# Side-chain swaps in a minibinder against a YCII-related domain-containing protein

The target was a YCII-related domain-containing protein.

Target sequence: MTQYLLAVHHSEDDETPSPDEMQKAYRQVDEFNKELQASGAWVFAGGLHPPSSATVVRSQGGDVLTTDGPFAETKEQLGGFWIIEVADLDAALSWAGKASAACMGPVEVRPFQEEPDA

Starting binder: SLFLIAIRLEYVERLLERVERDGEMNPEVAEEFYEEIREELRERGREEDAERLVRFFQMFFYLLFYKPYEEQVRFIREFIELLKREREEAQ

Predicted complex (target, then binder):
């Protein structure tokens, strides 16, 4: 079993859905989440505050440096994600297809590295 | 609908007033709105639904933060109309 990140990215150029479309998307995502949980593949999901709330911290030469804002200044930023656990990439892509249909947008699939032995 | 249960019309009207006053929607105002949802559903014994709904709004309001003031206000006014419409249909 391998864990996968299913990431939703937002762009400043994305169209904002109407409230009616937002309510429909909520119902679709809620149903997707219930299906994912019932399958046993659910690990975690969350929405993030905007990149303006981010802070980058670097430890350098015994000093700790902090910088406001996201790591990279790009138009596209991570907005939310699921973490799922499934047998393989094909299973993850199947779930990602359903997630993309539910949230009406693209979903990036990234496998987690296996935890190293101590 | 869960929107009608969790979101009082006055919460969205207050959100509009804050955005119009501040000239923008900001994270502090959004967090106050999320807390109103949490409190409303907590009082009804529906904390799991509160977390699901707040998680969803966090994703959606993130997009709205990047939009011009006029689009933010338009969205919020349409949200008020949605809630009014659903209340009439529920009666």
């Amino acid at each position: 079993m391998t864990q996968y990140l299913l990431a939703v990215h937002h762009s400043e150029d994305d169209e904002t859905p109407s409230p009616d479309e937002m309510q429909k998307a909520y119902r679709q995502v809620d149903e997707f989440n219930k299906e994912l949980q019932a399958s046993g593949a659910w690990v975690f999901a969350g929405g993030l505050h905007p990149p303006s709330s981010a802070t980058v911290v670097r430890s350098q030469g015994g000093d700790v440096l902090t910088t406001d804002g996201p790591f990279a200044e790009t138009k596209e930023q991570l907005g939310g994600f699921w973490i799922i656990e499934v047998a393989d990439l094909d299973a993850a892509l199947s779930w990602a297809g359903k997630a993309s249909a539910a949230c009406m947008g693209p979903v990036e699939v990234r496998p987690f590295q296996e935890e190293p032995d101590a | 609908s869960l929107f009608l249960i969790a979101i009082r019309l006055e919460y969205v009207e207050r959100l509009l007033e804050r955005v119009e006053r501040d000239g923008e929607m900001n994270p502090e105002v959004a967090e106050e709105f999320y807390e109103e949802i949490r409190e409303e559903l907590r009082e009804r014994g529906r904390e799991e639904d509160a977390e699901r709904l707040v998680r969803f709004f966090q994703m959606f309001f993130y997009l709205l933060f990047y939009k011009p003031y006029e689009e933010q206000v338009r969205f919020i006014r349409e949200f008020i109309e949605l809630l009014k419409r659903e209340r009439e249909e529920a009666q």

All structures and effects on binding described here were computed, not measured in an experiment.

## Proline 68 to serine, phenylalanine 75 to tryptophan

The binder's Pro68 sat in a loop without steady target contact, while Phe75, in helix 4, lay against the target's Thr16, Pro19 and Met22. The mutant ranked better than the start, and both swaps were kept.

Trp75 touched the target's Ser18, Pro19 and Met22 and hydrogen-bonded to the backbone of Pro17. Tryptophan has a ring NH that phenylalanine lacks, which may explain the gain, although Ser68 could have contributed indirectly.

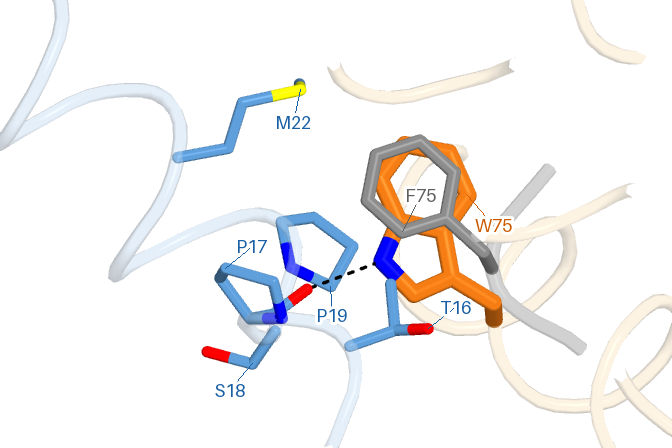
Phenylalanine 75 to tryptophan, with the old side chain in gray, the new one in orange and the target's Thr16 to Pro19 and Met22 in blue. Throughout, dashed lines are the polar contacts of just the one model drawn; only those that persist from model to model count as bonds in the text.

## Phenylalanine 60 to methionine, tyrosine 66 to arginine

Phe60, in the binder's helix 3, touched the target's Pro17 and Met22, and Tyr66, in the following loop, touched its Glu12. Predicted affinity was about level with the best design so far, so neither swap stayed.

Met60 preserved the old contacts, and Arg66 formed a salt bridge with the target's Glu12. Exposed charge pairs often add little because they compete with water.

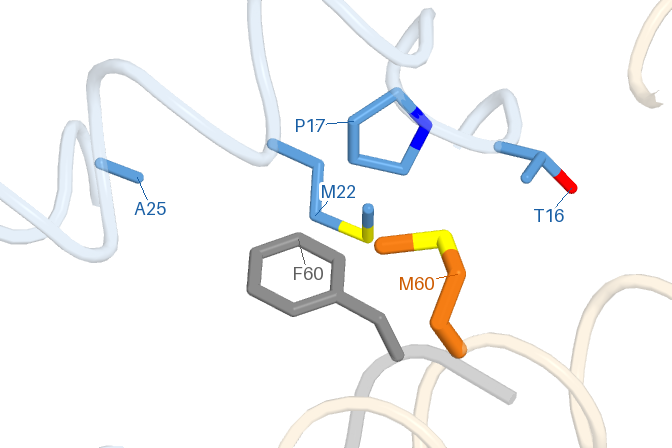
Phenylalanine 60 to methionine, beside the target's Pro17, Met22 and Ala25.

## Phenylalanine 60 to serine

This time the binder's Phe60, against the target's Pro17 and Met22, was changed alone. The mutant outperformed the best design so far in silico and replaced it.

Ser60 only grazed the target's Thr16 and Met22. Contacts shifted nearby, with the binder's Phe56 reaching the target's Gln23 and Arg55 reaching Tyr26. Removing bulk may have let helix 3 settle more comfortably.

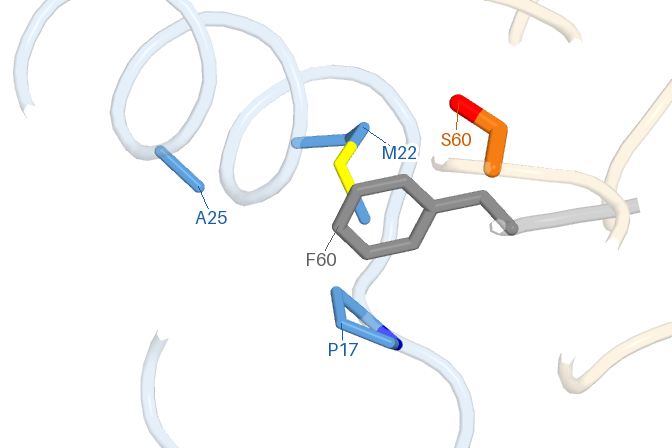
Phenylalanine 60 to serine, near the target's Pro17, Met22 and Ala25.

## Arginine 55 to glycine, leucine 63 to phenylalanine

In the binder's helix 3, Arg55 rested on the target's Tyr26, while Leu63 skimmed its His10 to Pro17 stretch. The ranking hardly moved, and the pair was dropped.

Gly55 nearly lost touch with the target's Tyr26, whereas Phe63 settled against its His10, Pro17 and Met22. A loss and a gain might have cancelled, but neither was tested alone.

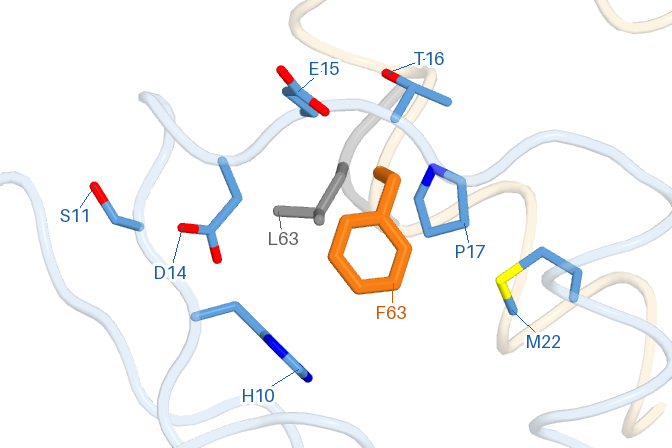
Leucine 63 to phenylalanine, among the target's His10, Thr16, Pro17 and Met22.

## Arginine 21 to glutamate, arginine 55 to glycine, phenylalanine 65 to alanine

The binder's Arg21 had no steady target contact, Arg55 touched the target's Tyr26, and Phe65 covered its Pro50. Together the swaps ranked worse and were discarded.

Ala65 still reached the target's Pro50, but with far less surface. Aromatic rings stack well on proline, making that loss a plausible cause, though Glu21 and Gly55 could share the blame.

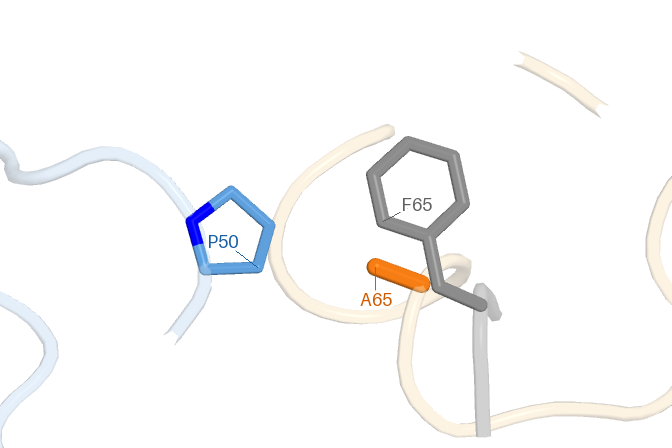
Phenylalanine 65 to alanine, next to the target's Pro50.

## Tyrosine 66 to asparagine

The binder's Tyr66 lay against the target's Glu12 and Pro51. Swapping it left predicted affinity essentially unchanged, and the best design so far stood.

Asn66 made no lasting contact, suggesting that the tyrosine ring had contributed little.

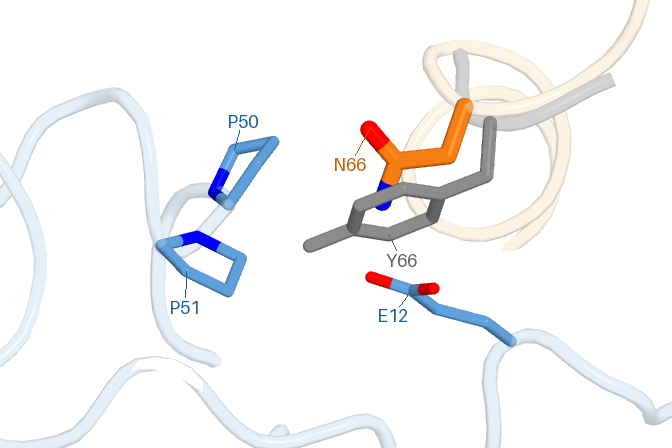
Tyrosine 66 to asparagine, near the target's Glu12, Pro50 and Pro51.

## Serine 60 to tryptophan, lysine 67 to glutamine

The binder's Ser60 was only lightly engaged, while Lys67 hydrogen-bonded to the backbone of the target's Glu12 and Asp14. This mutant underperformed in silico and was set aside.

Trp60 reached the target's His10, Pro17 and Met22, but the binder shifted, losing the contacts gained with serine. Gln67 also gave up the hydrogen bonds. Either crowding or those missing bonds could account for the decline.

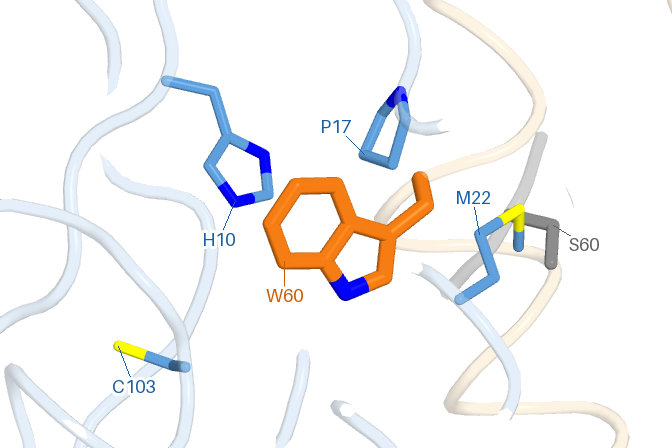
Serine 60 to tryptophan, with the target's His10, Pro17, Met22 and Cys103.

## Arginine 52 to lysine, lysine 67 to leucine, arginine 77 to lysine

On the binder, Arg52 brushed the target's Tyr26, Lys67 bonded to its Glu12 and Asp14 backbone, and Arg77 had no steady partner. Predicted affinity was lower, so none of the swaps was retained.

Leu67 touched the target's Thr16, but its side chain cannot donate hydrogen bonds. Since the other swaps were conservative, this seemed the likeliest cost.

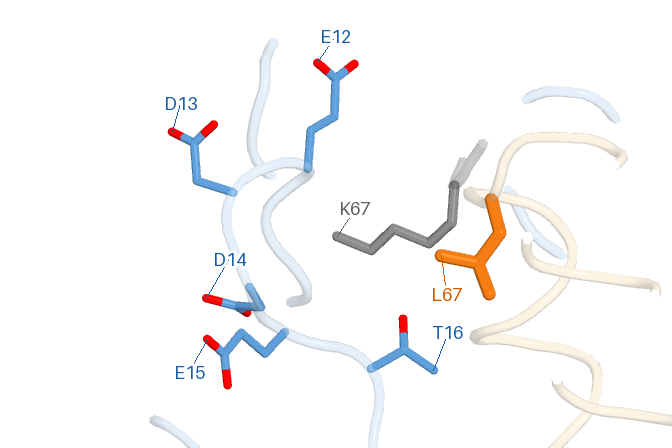
Lysine 67 to leucine, along the target's Glu12 to Thr16.

## Phenylalanine 56 to leucine, phenylalanine 79 to glutamine

The binder's Phe56, in helix 3, nestled against the target's Met22, Gln23 and Tyr26, and Phe79, in helix 4, met its Pro19. The mutant ranked far worse and was rejected.

No reliable binding arrangement was predicted, so new contacts could not be read. Removing both rings probably undermined the hydrophobic patch facing this target helix.

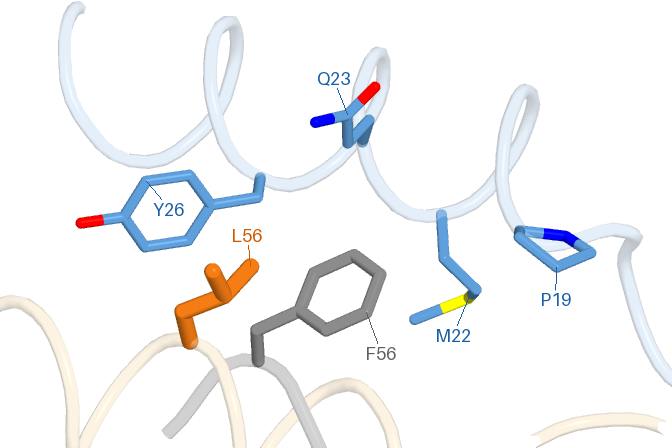
Phenylalanine 56 to leucine, with the target's Pro19, Met22, Gln23 and Tyr26.

## Glutamate 31 to lysine, phenylalanine 56 to methionine

Glu31, in the binder's helix 2, was just within reach of the target's His49, while Phe56 contacted its Met22, Gln23 and Tyr26. Predicted affinity was far lower, and the best design so far remained.

Again the binder could not be placed with confidence. The shared loss of Phe56 suggested that hydrophobicity alone could not replace its flat ring, although the charge reversal may also have hurt.

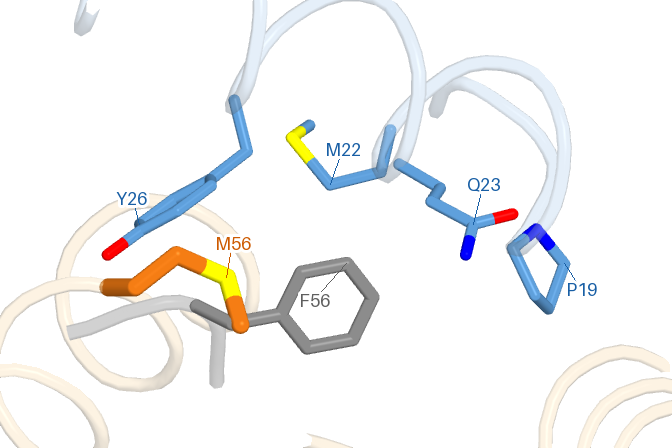
Phenylalanine 56 to methionine, overlaid on the earlier design's pose beside the target's Met22, Gln23 and Tyr26.

## Leucine 2 to asparagine, arginine 52 to lysine, leucine 63 to phenylalanine

The binder's Leu2 lacked a steady contact, Arg52 grazed the target's Tyr26, and Leu63 loosely faced its His10 to Pro17 stretch. This combination ranked better and became the best design so far.

Phe63 fitted against the target's His10, Thr16, Pro17 and Met22, while Asn2 and Lys52 stayed marginal. Fuller packing was a plausible reason, but Phe63 had brought no net gain alongside Gly55, so its benefit may depend on context.

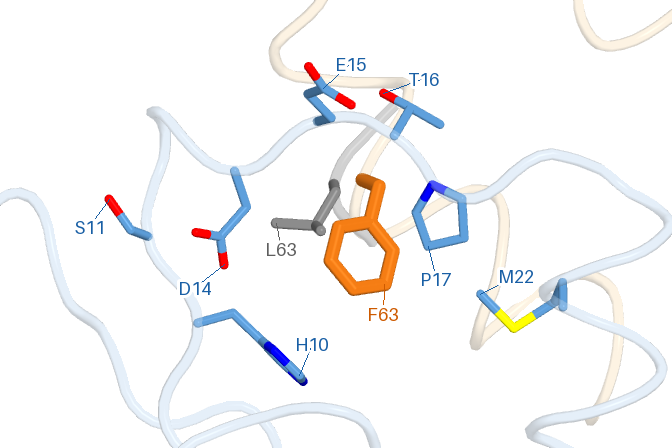
Leucine 63 to phenylalanine, with the target's His10, Thr16, Pro17 and Met22.

## Tyrosine 66 to aspartate, arginine 74 to lysine

The binder's Tyr66 still touched the target's Glu12 and Pro51, and Arg74 made no regular contact. With both swapped, predicted affinity was higher, and both were carried forward.

Asp66 touched the target's Pro50 and hydrogen-bonded to Ser52, a bond not seen with arginine or asparagine. The binder's Pro27 and Glu31 also engaged the target's His49. Better anchoring along this segment may have helped, though Lys74 was never tested separately.

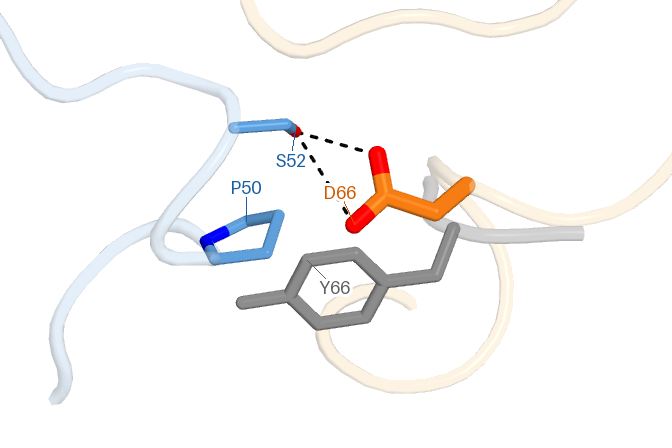
Tyrosine 66 to aspartate, with the old binder overlaid on the new pose at the target's Pro50 and Ser52.

## Glutamate 24 to arginine, arginine 55 to glycine

Glu24 sat in a binder loop with no steady target partner, and Arg55 leaned on the target's Tyr26. The mutant outperformed the best design so far in silico and took its place.

Arg24 found no partner either, Gly55 scarcely reached the target's Tyr26, and the binder's Leu64 regained contact with the target's Thr16. These contacts did not really explain the gain, especially as Gly55 had also appeared in unchanged and worse-ranking mutants.

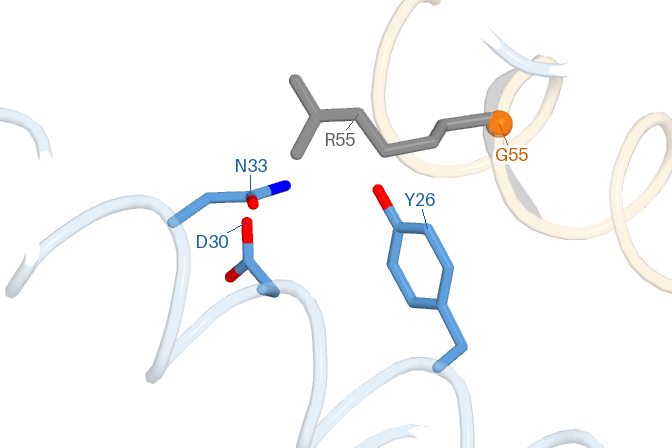
Arginine 55 to glycine, near the target's Tyr26, Asp30 and Asn33.

## Tyrosine 62 to valine, lysine 67 to tyrosine

Tyr62, in the binder's helix 3, lay among the target's His10, Leu48 to Pro51 and Gly79, hydrogen-bonding to the backbone of Leu78. The binder's Lys67 by now only brushed the target's Thr16. The pair ranked far worse and was not kept.

Val62 retained only the contact with the target's Pro50. Although Tyr67 bonded to the target's Asp14 backbone, that apparently could not offset an emptied pocket and the loss of its hydrogen bond.

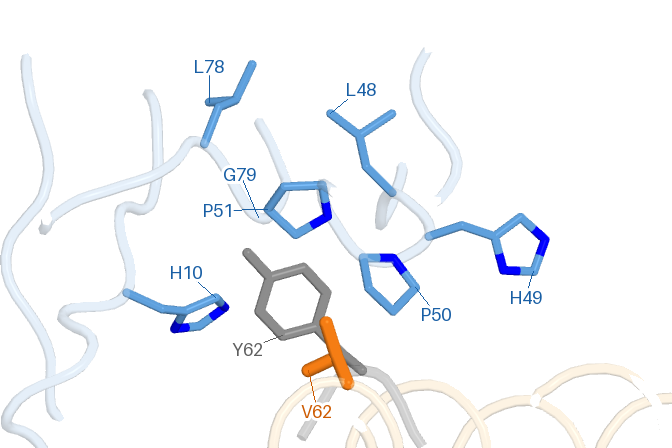
Tyrosine 62 to valine, among the target's His10, Leu48 to Pro51, Leu78 and Gly79.

## Phenylalanine 56 to aspartate, serine 60 to methionine

The binder's Phe56 covered the target's Met22, Gln23 and Tyr26, with Ser60 beside it touching Met22. The mutant underperformed by a wide margin in silico and was dropped.

Asp56 touched only the target's Tyr26, while Met60 spread over its Pro19, Met22 and Gln23. Methionine had been tolerated at position 60 earlier, so replacing a ring with a charge on a largely nonpolar surface was the likelier problem.

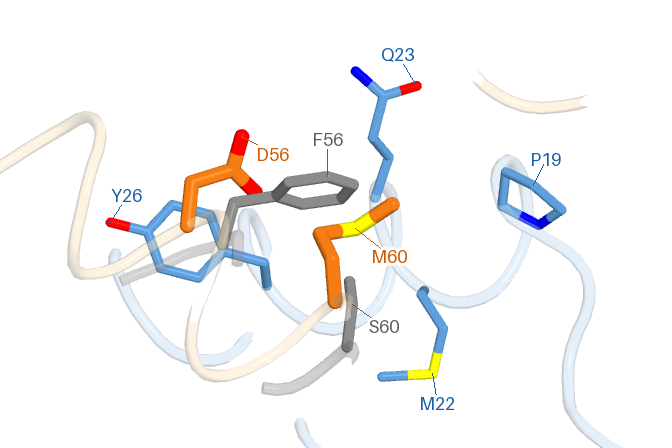
Phenylalanine 56 to aspartate and serine 60 to methionine, facing the target's Pro19, Met22, Gln23 and Tyr26.

## Arginine 8 to methionine, glutamate 31 to tyrosine, aspartate 66 to tyrosine

The binder's Arg8, Glu31 and Asp66 hydrogen-bonded to the target's Gln23, His49 and Ser52, respectively. Predicted affinity fell sharply, and the swaps were discarded.

Met8 lost steady contact, while Tyr31 and Tyr66 merely rested against the target's His49 and Pro51. Losing those hydrogen bonds together probably mattered, though their individual shares were unresolved.

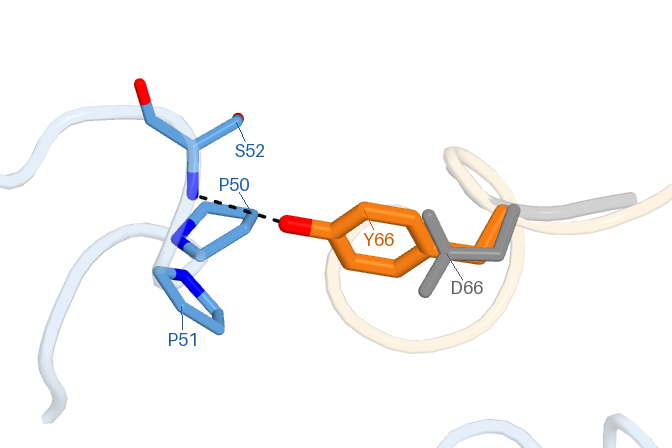
Aspartate 66 to tyrosine, with the old binder overlaid on the new pose near the target's Pro50, Pro51 and Ser52.

## The final design and what the target wants

The overall best was the mutant that added glutamate 24 to arginine and arginine 55 to glycine. It also carried Asn2, Lys52, Ser60, Phe63, Asp66, Ser68, Lys74 and Trp75. It ranked far better than the start, with a confidently predicted interface.

Final binder: SNFLIAIRLEYVERLLERVERDGRMNPEVAEEFYEEIREELRERGREEDAEKLVGFFQMSFYFLFDKSYEEQVKWIREFIELLKREREEAQ

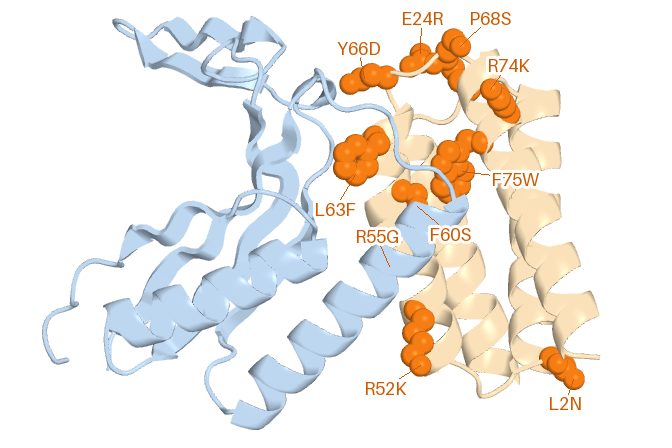
The final complex, with the target in pale blue, the binder in pale orange and side chains that differ from the start as orange spheres.

The predictions favored well-placed aromatic side chains on the binder. Phe56 covered the target's Met22, Gln23 and Tyr26, and Tyr62 filled the site between its His10, Pro50 and Leu78. Around them, the binder's Phe63, Phe65, Trp75 and Phe79 met the target's prolines, with Trp75 adding a backbone hydrogen bond.

At the edges, the predictions favored hydrogen-bonding side chains, with the binder's Arg8, Glu31 and Asp66 facing the target's Gln23, His49 and Ser52. They also favored a small serine at binder position 60, the only improvement isolated by a single swap.

The changes to avoid were replacing the binder's Phe56 or Tyr62, crowding position 60, and trading the polar anchors for hydrophobic bulk. Mutants that replaced Lys67 or trimmed Phe65 also ranked worse, although each of these warnings came from swaps made in combination.